User: The target is endoribonuclease YbeY from Alphaproteobacteria.

Target sequence: MPDNPVILSVDLRIEDDGWSVALDDCEAIIETALEAAAQKTGESGLVEVLLTNDAEMQTLNAQWRGKDKPTDVLSFPAEGASMPGMQTFLGDLALGLDVAKADSDKLGRDFRLHVMHLLVHGFLHLLGYDHMSDDEANTMEGLEAQILAPLGLPDPYGDAA

Starting minibinder sequence: SIEDNYEAFQKSKNIKRALKFIEENAKSGKLNKDLAKLFKKTFSEFAKEVAEAIKKLEDPKLKKDYKDSLKETIEKAKKLLQ

A model of the two together, with the target as the first chain:
């Protein structure tokens, strides 16, 4: 592990100009959050990120999750083999602007920090983490907190009080 | 099923990434005869897996769309790996 650096590549596509208005340095924020998650988990590879709107998120959610409603983040883990020497494809993350912004406002959280949380959360799903049971949720949420604390969000799940 | 749709979608995307990787090696001059033979074998097996995932789909239009996309991807790869 120490002799092989973690290398994360991000392929960003912005399909709603509102993202650039809401978040001045989208690419840097996305790379910072995902690199932190990759370093903490020790996972290298390529992640595709789509920054889009509620209509597209609703379409994706209905098509791939069977839920006809918009959402803040969707994770699509990769399927299939890699070619010899090809960088591992970890999967796709899609973020919806309006739900994400509404949720950050509801939490009283800076939108940049909220977006970083959504990215870390989605990345862990690409790696197979889940929160179906209490034990799985505690593990995943604990890891999210460890990744996000150095980024300025030390307790992403502690605002319920 | 939604799981079948998801599998076909993701495998179809990943084989397009394999094509892009082959293209990158061709453009950089790294695609010698030995590498091309290896890529051809691996890509053929991957294409079979994608075709099997597409067969599971129930929607005739979705099935046709993915089959057409796969055929195009295979033809592009064949040209590069001759």
């Amino acid at each position: 592990m120490p002799d092989n650096p973690v290398i994360l590549s991000v392929d960003l596509r912005i399909e709603d100009d509102g993202w650039s208005v809401a978040l001045d340095d989208c690419e840097a924020i996305i790379e910072t959050a995902l690199e932190a998650a990759a370093q903490k988990t020790g996972e290298s590879g390529l992640v595709e990120v789509l920054l889009t709107n509620d209509a597209e998120m609703q379409t994706l959610n209905a098509q791939w999750r069977g839920k006809d409603k918009p959402t803040d983040v969707l994770s699509f883990p990769a399927e299939g083999a890699s070619m010899p020497g090809m960088q591992t494809f970890l999967g796709d993350l899609a973020l919806g602007l309006d739900v994400a912004k509404a949720d950050s406002d509801k939490l009283g959280r800076d939108f940049r920090l909220h977006v970083m949380h959504l990215l870390v959360h989605g990345f862990l799903h690409l790696l197979g983490y889940d929160h179906m049971s209490d034990d799985e949720a505690n593990t995943m949420e604990g890891l999210e907190a460890q990744i996000l604390a150095p980024l300025g969000l030390p307790d992403p799940y502690g605002d319920a009080a | 099923s939604i799981e079948d749709n998801y599998e076909a979608f993701q495998k179809s995307k990943n084989i397009k990434r394999a094509l892009k990787f082959i293209e990158e090696n061709a453009k950089s001059g790294k695609l010698n005869k030995d590498l091309a033979k290896l890529f051809k074998k691996t890509f053929s097996e991957f294409a079979k897996e994608v075709a099997e995932a597409i067969k599971k789909l129930e929607d005739p239009k979705l099935k046709k769309d993915y089959k057409d996309s796969l055929k195009e991807t295979i033809e592009k790869a064949k040209k590069l790996l001759q």

All structures and binding outcomes here are computed predictions, not measurements.

The first trial puts valine in place of the binder's Thr42, which rests against target Met83 and Pro84. Does that undermine what the design already does well?

Expert: Yes, predicted binding suffers badly, and the variant has no reliable placement on the target. Valine is about threonine's size, so the missing hydroxyl may matter. The starting design remains the baseline.

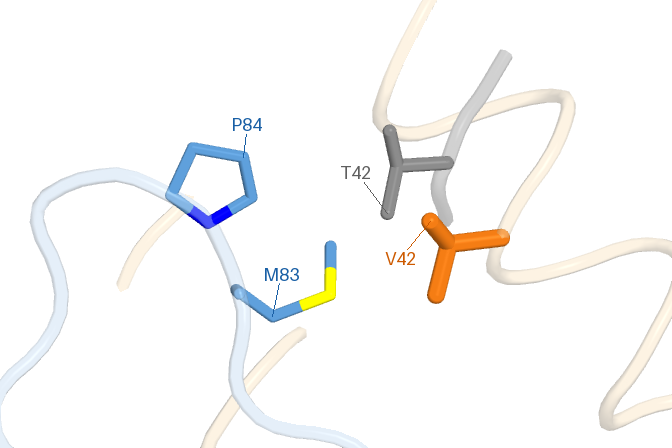
Valine in place of Thr42 beside target Met83 and Pro84, with the old side chain gray, the new one orange and target residues blue. Dashes in these pictures mark polar contacts in a single prediction; a bond that most other predictions lack is treated as absent in the text.

User: Next come threonine in place of Arg17, tryptophan in place of Phe21 and methionine in place of Ile22. On the target, Arg17 touches Phe89 and pairs with Glu48, Phe21 meets Met83, Gly85 and Met86, and Ile22 meets Met83. Is the modelled association less stable?

Expert: Yes, far less, so the baseline stands. No dependable bound arrangement emerges. Losing the salt bridge or crowding the target loop could be responsible, but the changes cannot be separated.

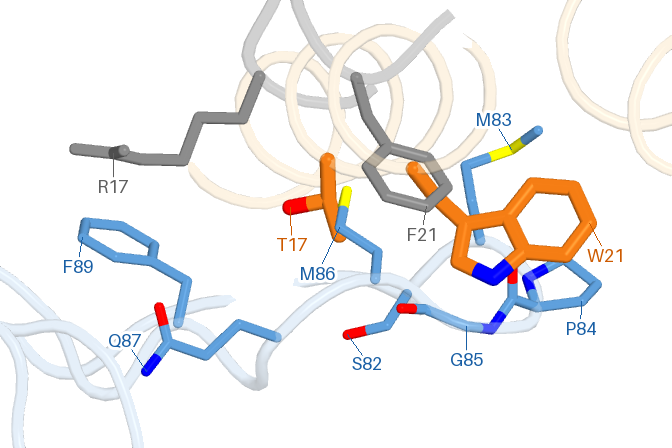
Tryptophan in place of Phe21 and threonine in place of Arg17, overlaid on the earlier pose near target Met83, Met86 and Phe89.

User: What about asparagine in place of Phe9, histidine in place of Asn14 and methionine in place of Ala18? Phe9 touches target Trp64, Asn14 hydrogen-bonds to the target backbone from Glu79 to Ala81, and Ala18 touches target Met83. Is this a better binder?

Expert: Yes, it is predicted to be, and it becomes the baseline. On the target, Asn9 keeps Trp64, His14 touches Glu79 and Gly80 while bonding to Ala81's backbone, and Met18 spans Met83 and Met86. Binder Lys13 loses its salt bridge to target Glu48. Broader loop coverage may help, though no single change can take credit.

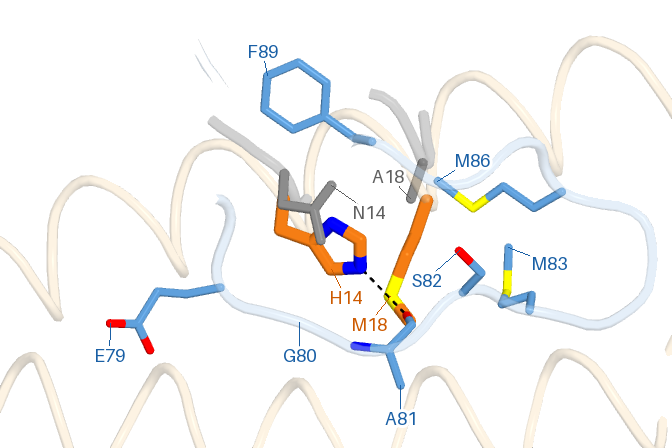
Histidine in place of Asn14 and methionine in place of Ala18, along target Glu79 to Met83.

User: Now take threonine in place of Lys13, which pairs with target Asp92, and leucine in place of His14, which lies along target Glu79 to Ala81. Is that a stronger or weaker candidate?

Expert: Weaker, the prediction suggests, and neither change is kept. Thr13 only grazes target Glu48, while Leu14 touches target Gly80 and Ala81. Losing the charge pair is a plausible cause, though leucine may contribute.

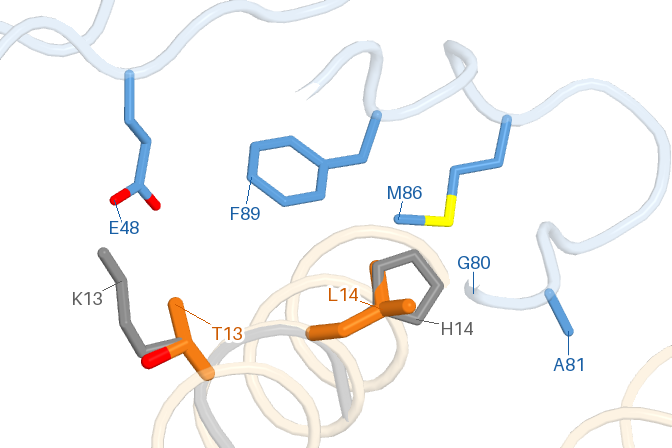
Leucine in place of His14 and threonine in place of Lys13 near target Glu48, Gly80 and Ala81, with the old binder overlaid on the new pose.

User: Does leucine in place of Phe21, whose ring covers target Met83, Gly85 and Met86, undermine the baseline?

Expert: Yes, severely in the prediction, so it is dropped. Leu21 reaches only target Met86. The broad, flat ring probably spans this loop in a way that a smaller, branched side chain cannot.

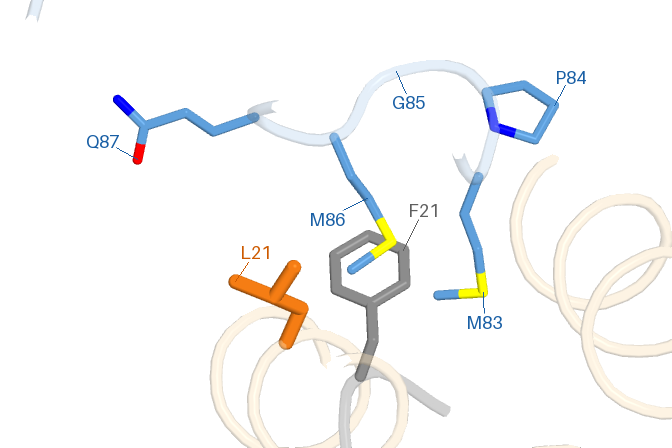
Leucine in place of Phe21, beside target Met83, Gly85 and Met86.

User: Consider tyrosine in place of Asn9, histidine in place of Arg17 and tyrosine in place of Phe39. The old residues touch target Trp64, Phe89 and the Met83–Pro84 pair, respectively. Does association become less stable?

Expert: Yes, it is computed to be much less stable, and the baseline holds. Tyr9 keeps target Trp64, His17 adds target Leu46 and a hydrogen bond to Glu48, and Tyr39 bonds to the target's Pro84 backbone. These added contacts do not explain the decline.

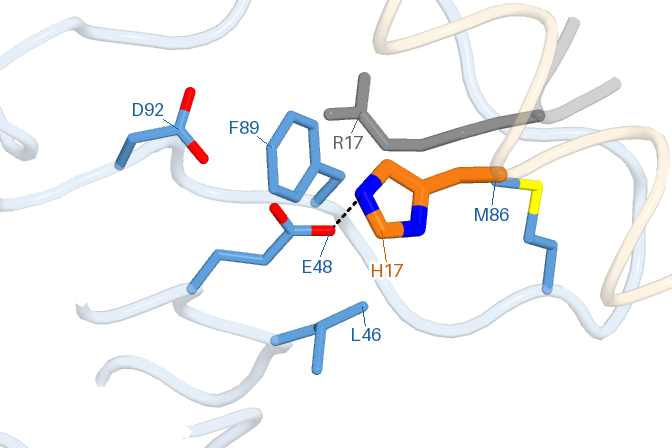
Histidine in place of Arg17, near target Leu46, Glu48 and Phe89.

User: Next are leucine in place of Asn9, arginine in place of Met18 and valine in place of Ile22. Asn9 touches target Trp64, the others touch target Met83, and Met18 also reaches Met86. Does that make a better binder?

Expert: No, a far worse one by prediction, and it is set aside. Leu9 has no lasting contact, Val22 only brushes target Met83, and binder Thr42 loses that methionine. Arg18 keeps both target methionines and bonds to Ala81's backbone, but its charge may suit these greasy neighbours poorly.

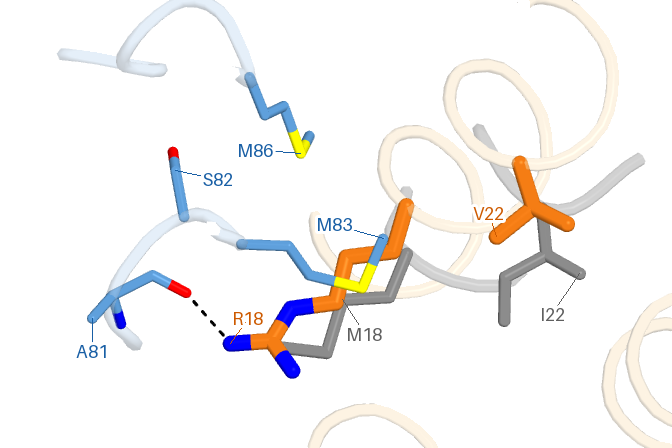
Arginine in place of Met18 and valine in place of Ile22, near target Ala81, Met83 and Met86.

User: This trial puts alanine in place of both His14, along target Glu79 to Ala81, and Met18, against target Met83 and Met86. Stronger or weaker candidate?

Expert: Stronger, as modelled, making this the baseline. Ala14 sits against target Gly80 and Ala18 against target Met83. Binder Tyr6, Thr42 and Phe43 gain contact with target Glu79, Pro84 and Met83, respectively. Small side chains may let the loop settle closer, outweighing histidine's lost hydrogen bond.

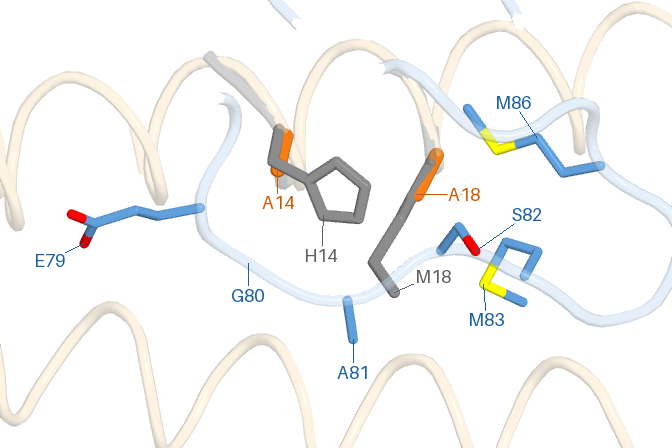
Alanine in place of His14 and Met18, beside target Gly80 and Met83.

User: Does glutamine in place of Phe21, over target Met83, Gly85 and Met86, undermine this baseline?

Expert: Yes, predicted binding falls sharply, so phenylalanine stays. Gln21 touches target Met86 and Gln87, bonding to the latter's backbone, while binder Ile22 and Phe39 lose target Met83. A polar amide seems unable to hold the hydrophobic cluster together.

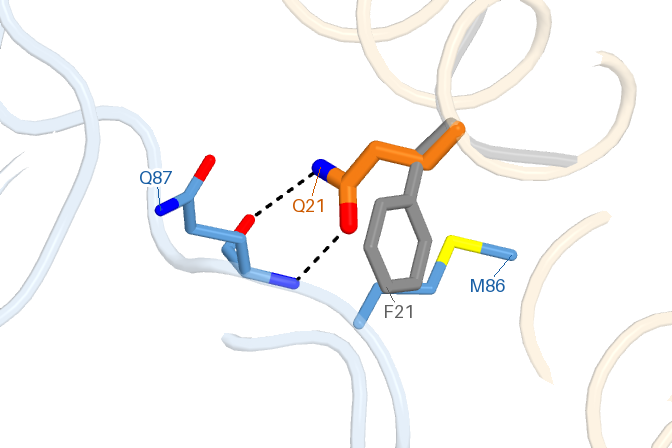
Glutamine in place of Phe21 near target Met86 and Gln87, with the old binder overlaid on the new pose.

User: Does tryptophan in place of Asn9, which touches target Trp64, make association less stable?

Expert: No, predicted stability is about the same, and the baseline keeps asparagine. Trp9 touches target Trp64 and Phe76, while binder Gln10 loses its hydrogen bond to target Pro77. The gain and loss may cancel.

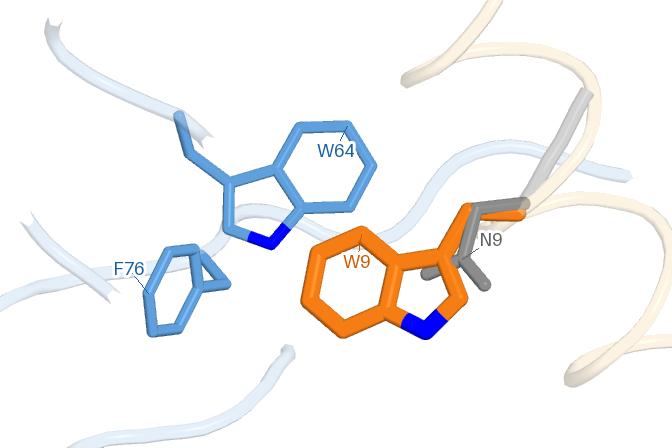
Tryptophan in place of Asn9, beside target Trp64 and Phe76.

User: Does alanine in place of Phe21, the ring against target Met83, Gly85 and Met86, make a better binder?

Expert: No, a much worse one is predicted, and the change is discarded. Ala21 retains only target Met86, and binder Ala14 and Phe43 lose their loop contacts. The ring apparently supports packing beyond its own position.

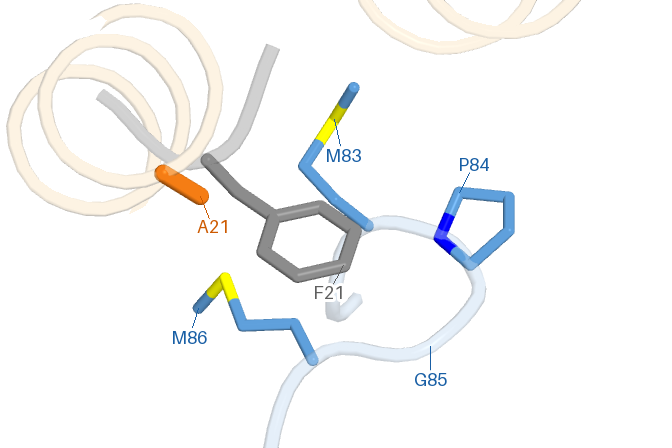
Alanine in place of Phe21, facing target Met83 to Met86.

User: Now come arginine in place of Glu7, phenylalanine in place of Asn9 and phenylalanine in place of Leu38. On the target, Glu7 skims Glu79, Asn9 meets Trp64 and Leu38 meets Pro84. Is this candidate stronger or weaker?

Expert: Far weaker in the prediction, leaving the baseline unchanged. Arg7 forms a salt bridge with target Glu79, Phe9 keeps target Trp64, and Phe38 covers target Met83 and Pro84. However, binder Tyr6, Gln10 and Thr42 lose interactions with target Glu79, Pro77 and Pro84, respectively. The added bulk may displace the loop.

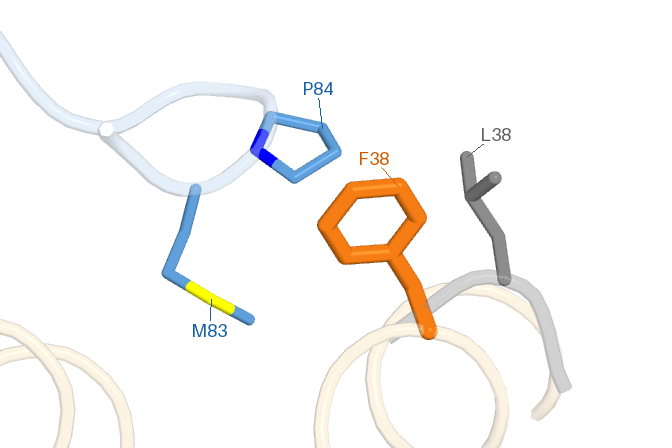
Phenylalanine in place of Leu38, beside target Met83 and Pro84.

User: Take serine in place of Ile22, which touches target Met83, and leucine in place of Phe46, which covers target Ala81 to Met83. Do they undermine the baseline?

Expert: No, the variant keeps pace in predicted binding, without replacing it. Ser22 hardly reaches target Met83, and Leu46 touches only target Ala81. The lost packing may be dispensable, or one change may offset the other.

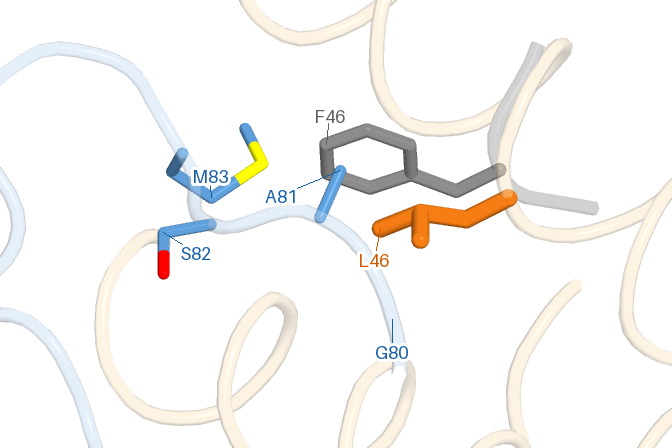
Leucine in place of Phe46, near target Ala81, Ser82 and Met83.

User: What of glutamate in place of Asn5, histidine in place of Asn9 and arginine in place of Gln10? Both asparagines touch target Trp64, Asn5 only faintly, while Gln10 meets target Glu79 and bonds to Pro77's backbone. Is association less stable?

Expert: Yes, the modelled association weakens, so none is kept. Glu5 and His9 make much the same contacts as before, while Arg10 adds a backbone bond to target Phe76 and a salt bridge to Asp92. The contacts leave this result unexplained.

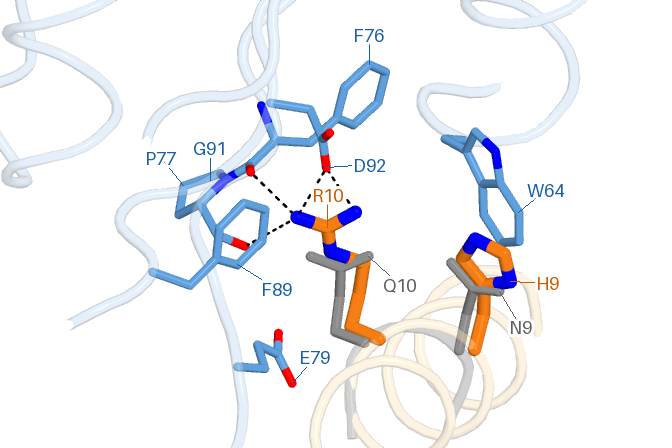
Arginine in place of Gln10 and histidine in place of Asn9, near target Trp64, Phe76 and Asp92.

User: Does isoleucine in place of Phe46, which lies against target Ala81, Ser82 and Met83, make a better binder?

Expert: Yes, according to the prediction, and it joins the baseline. Ile46 keeps target Ala81 and Ser82 but gives up Met83. A more compact hydrophobic side chain may fit this bend better, though the contacts alone do not show why.

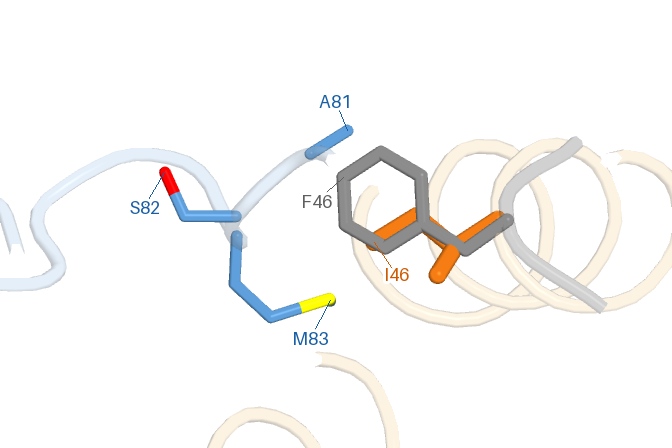
Isoleucine in place of Phe46, beside target Ala81, Ser82 and Met83.

User: On this baseline, would leucine in place of Phe21, still against target Met83, Gly85 and Met86, be stronger or weaker?

Expert: Weaker binding is expected, so Phe21 remains. Leu21 holds both target methionines this time but misses Gly85, and binder Lys11, Arg17 and Phe39 lose some loop contact. Hydrophobicity alone again seems insufficient without the ring's shape.

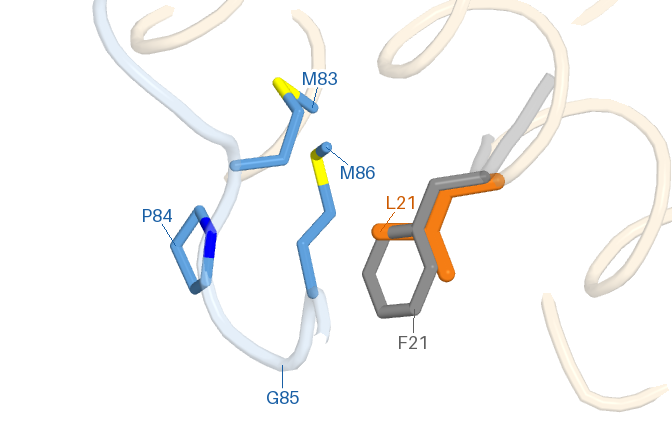
Leucine in place of Phe21, alongside target Met83 to Met86.

User: Consider methionine in place of Ile2, which touches target Trp64, and asparagine in place of Gln10, which meets target Glu79 and bonds to Pro77. Do they undermine the baseline?

Expert: Yes, predicted binding declines, and both are dropped. Met2 extends across target Trp64, Arg65 and Gly66, while Asn10 keeps only target Glu79. The shorter amide may fall short of the backbone bond, although neither change is tested alone.

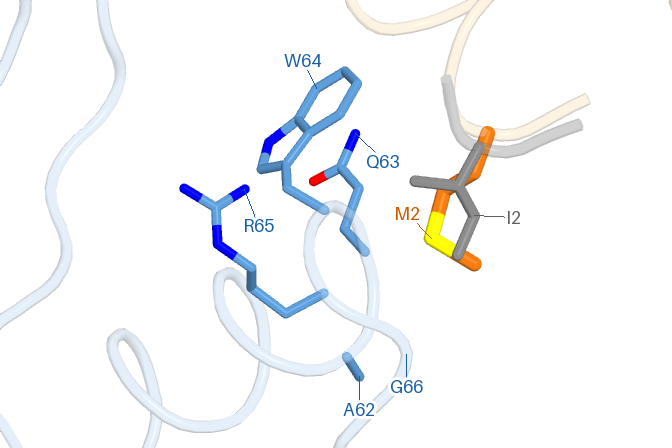
Methionine in place of Ile2, near target Trp64, Arg65 and Gly66.

User: Which design is best overall?

Expert: The one with asparagine in place of Phe9, alanine in place of Asn14 and isoleucine in place of Phe46. It is predicted to bind far better than the start, with a confidently modelled interface.

Its sequence: SIEDNYEANQKSKAIKRALKFIEENAKSGKLNKDLAKLFKKTFSEIAKEVAEAIKKLEDPKLKKDYKDSLKETIEKAKKLLQ

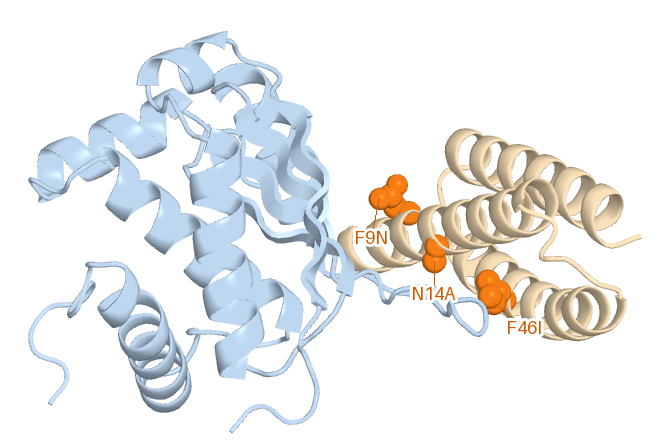
The whole final complex, with the target pale blue, the binder pale orange and side chains that differ from the start as orange spheres.

User: What does this target want from a binder?

Expert: The predictions favor a hydrophobic cradle for the target loop around Met83 and Pro84, built from binder Ala18, Phe21, Ile22, Leu38, Phe39, Thr42 and Phe43. Single changes support phenylalanine at 21, threonine over valine at 42 and isoleucine at nearby 46. Alanines at 14 and 18 are favored as a pair.

Further along, binder Ile2, Tyr6 and Asn9 cover target Trp64, with position 9 also tolerating tryptophan. Binder Gln10 bonds to the target's Pro77 backbone, Lys13 pairs with target Asp92, and Arg17 lies against target Met86 and Phe89. Keeping these polar residues looks favorable, though that evidence comes from combined changes.

The predictions argue against smaller or polar residues at 21 and, less directly, against charge at 18 or extra bulk beside the loop. They also caution against adding hydrogen bonds or salt bridges at the expense of that loop's fit.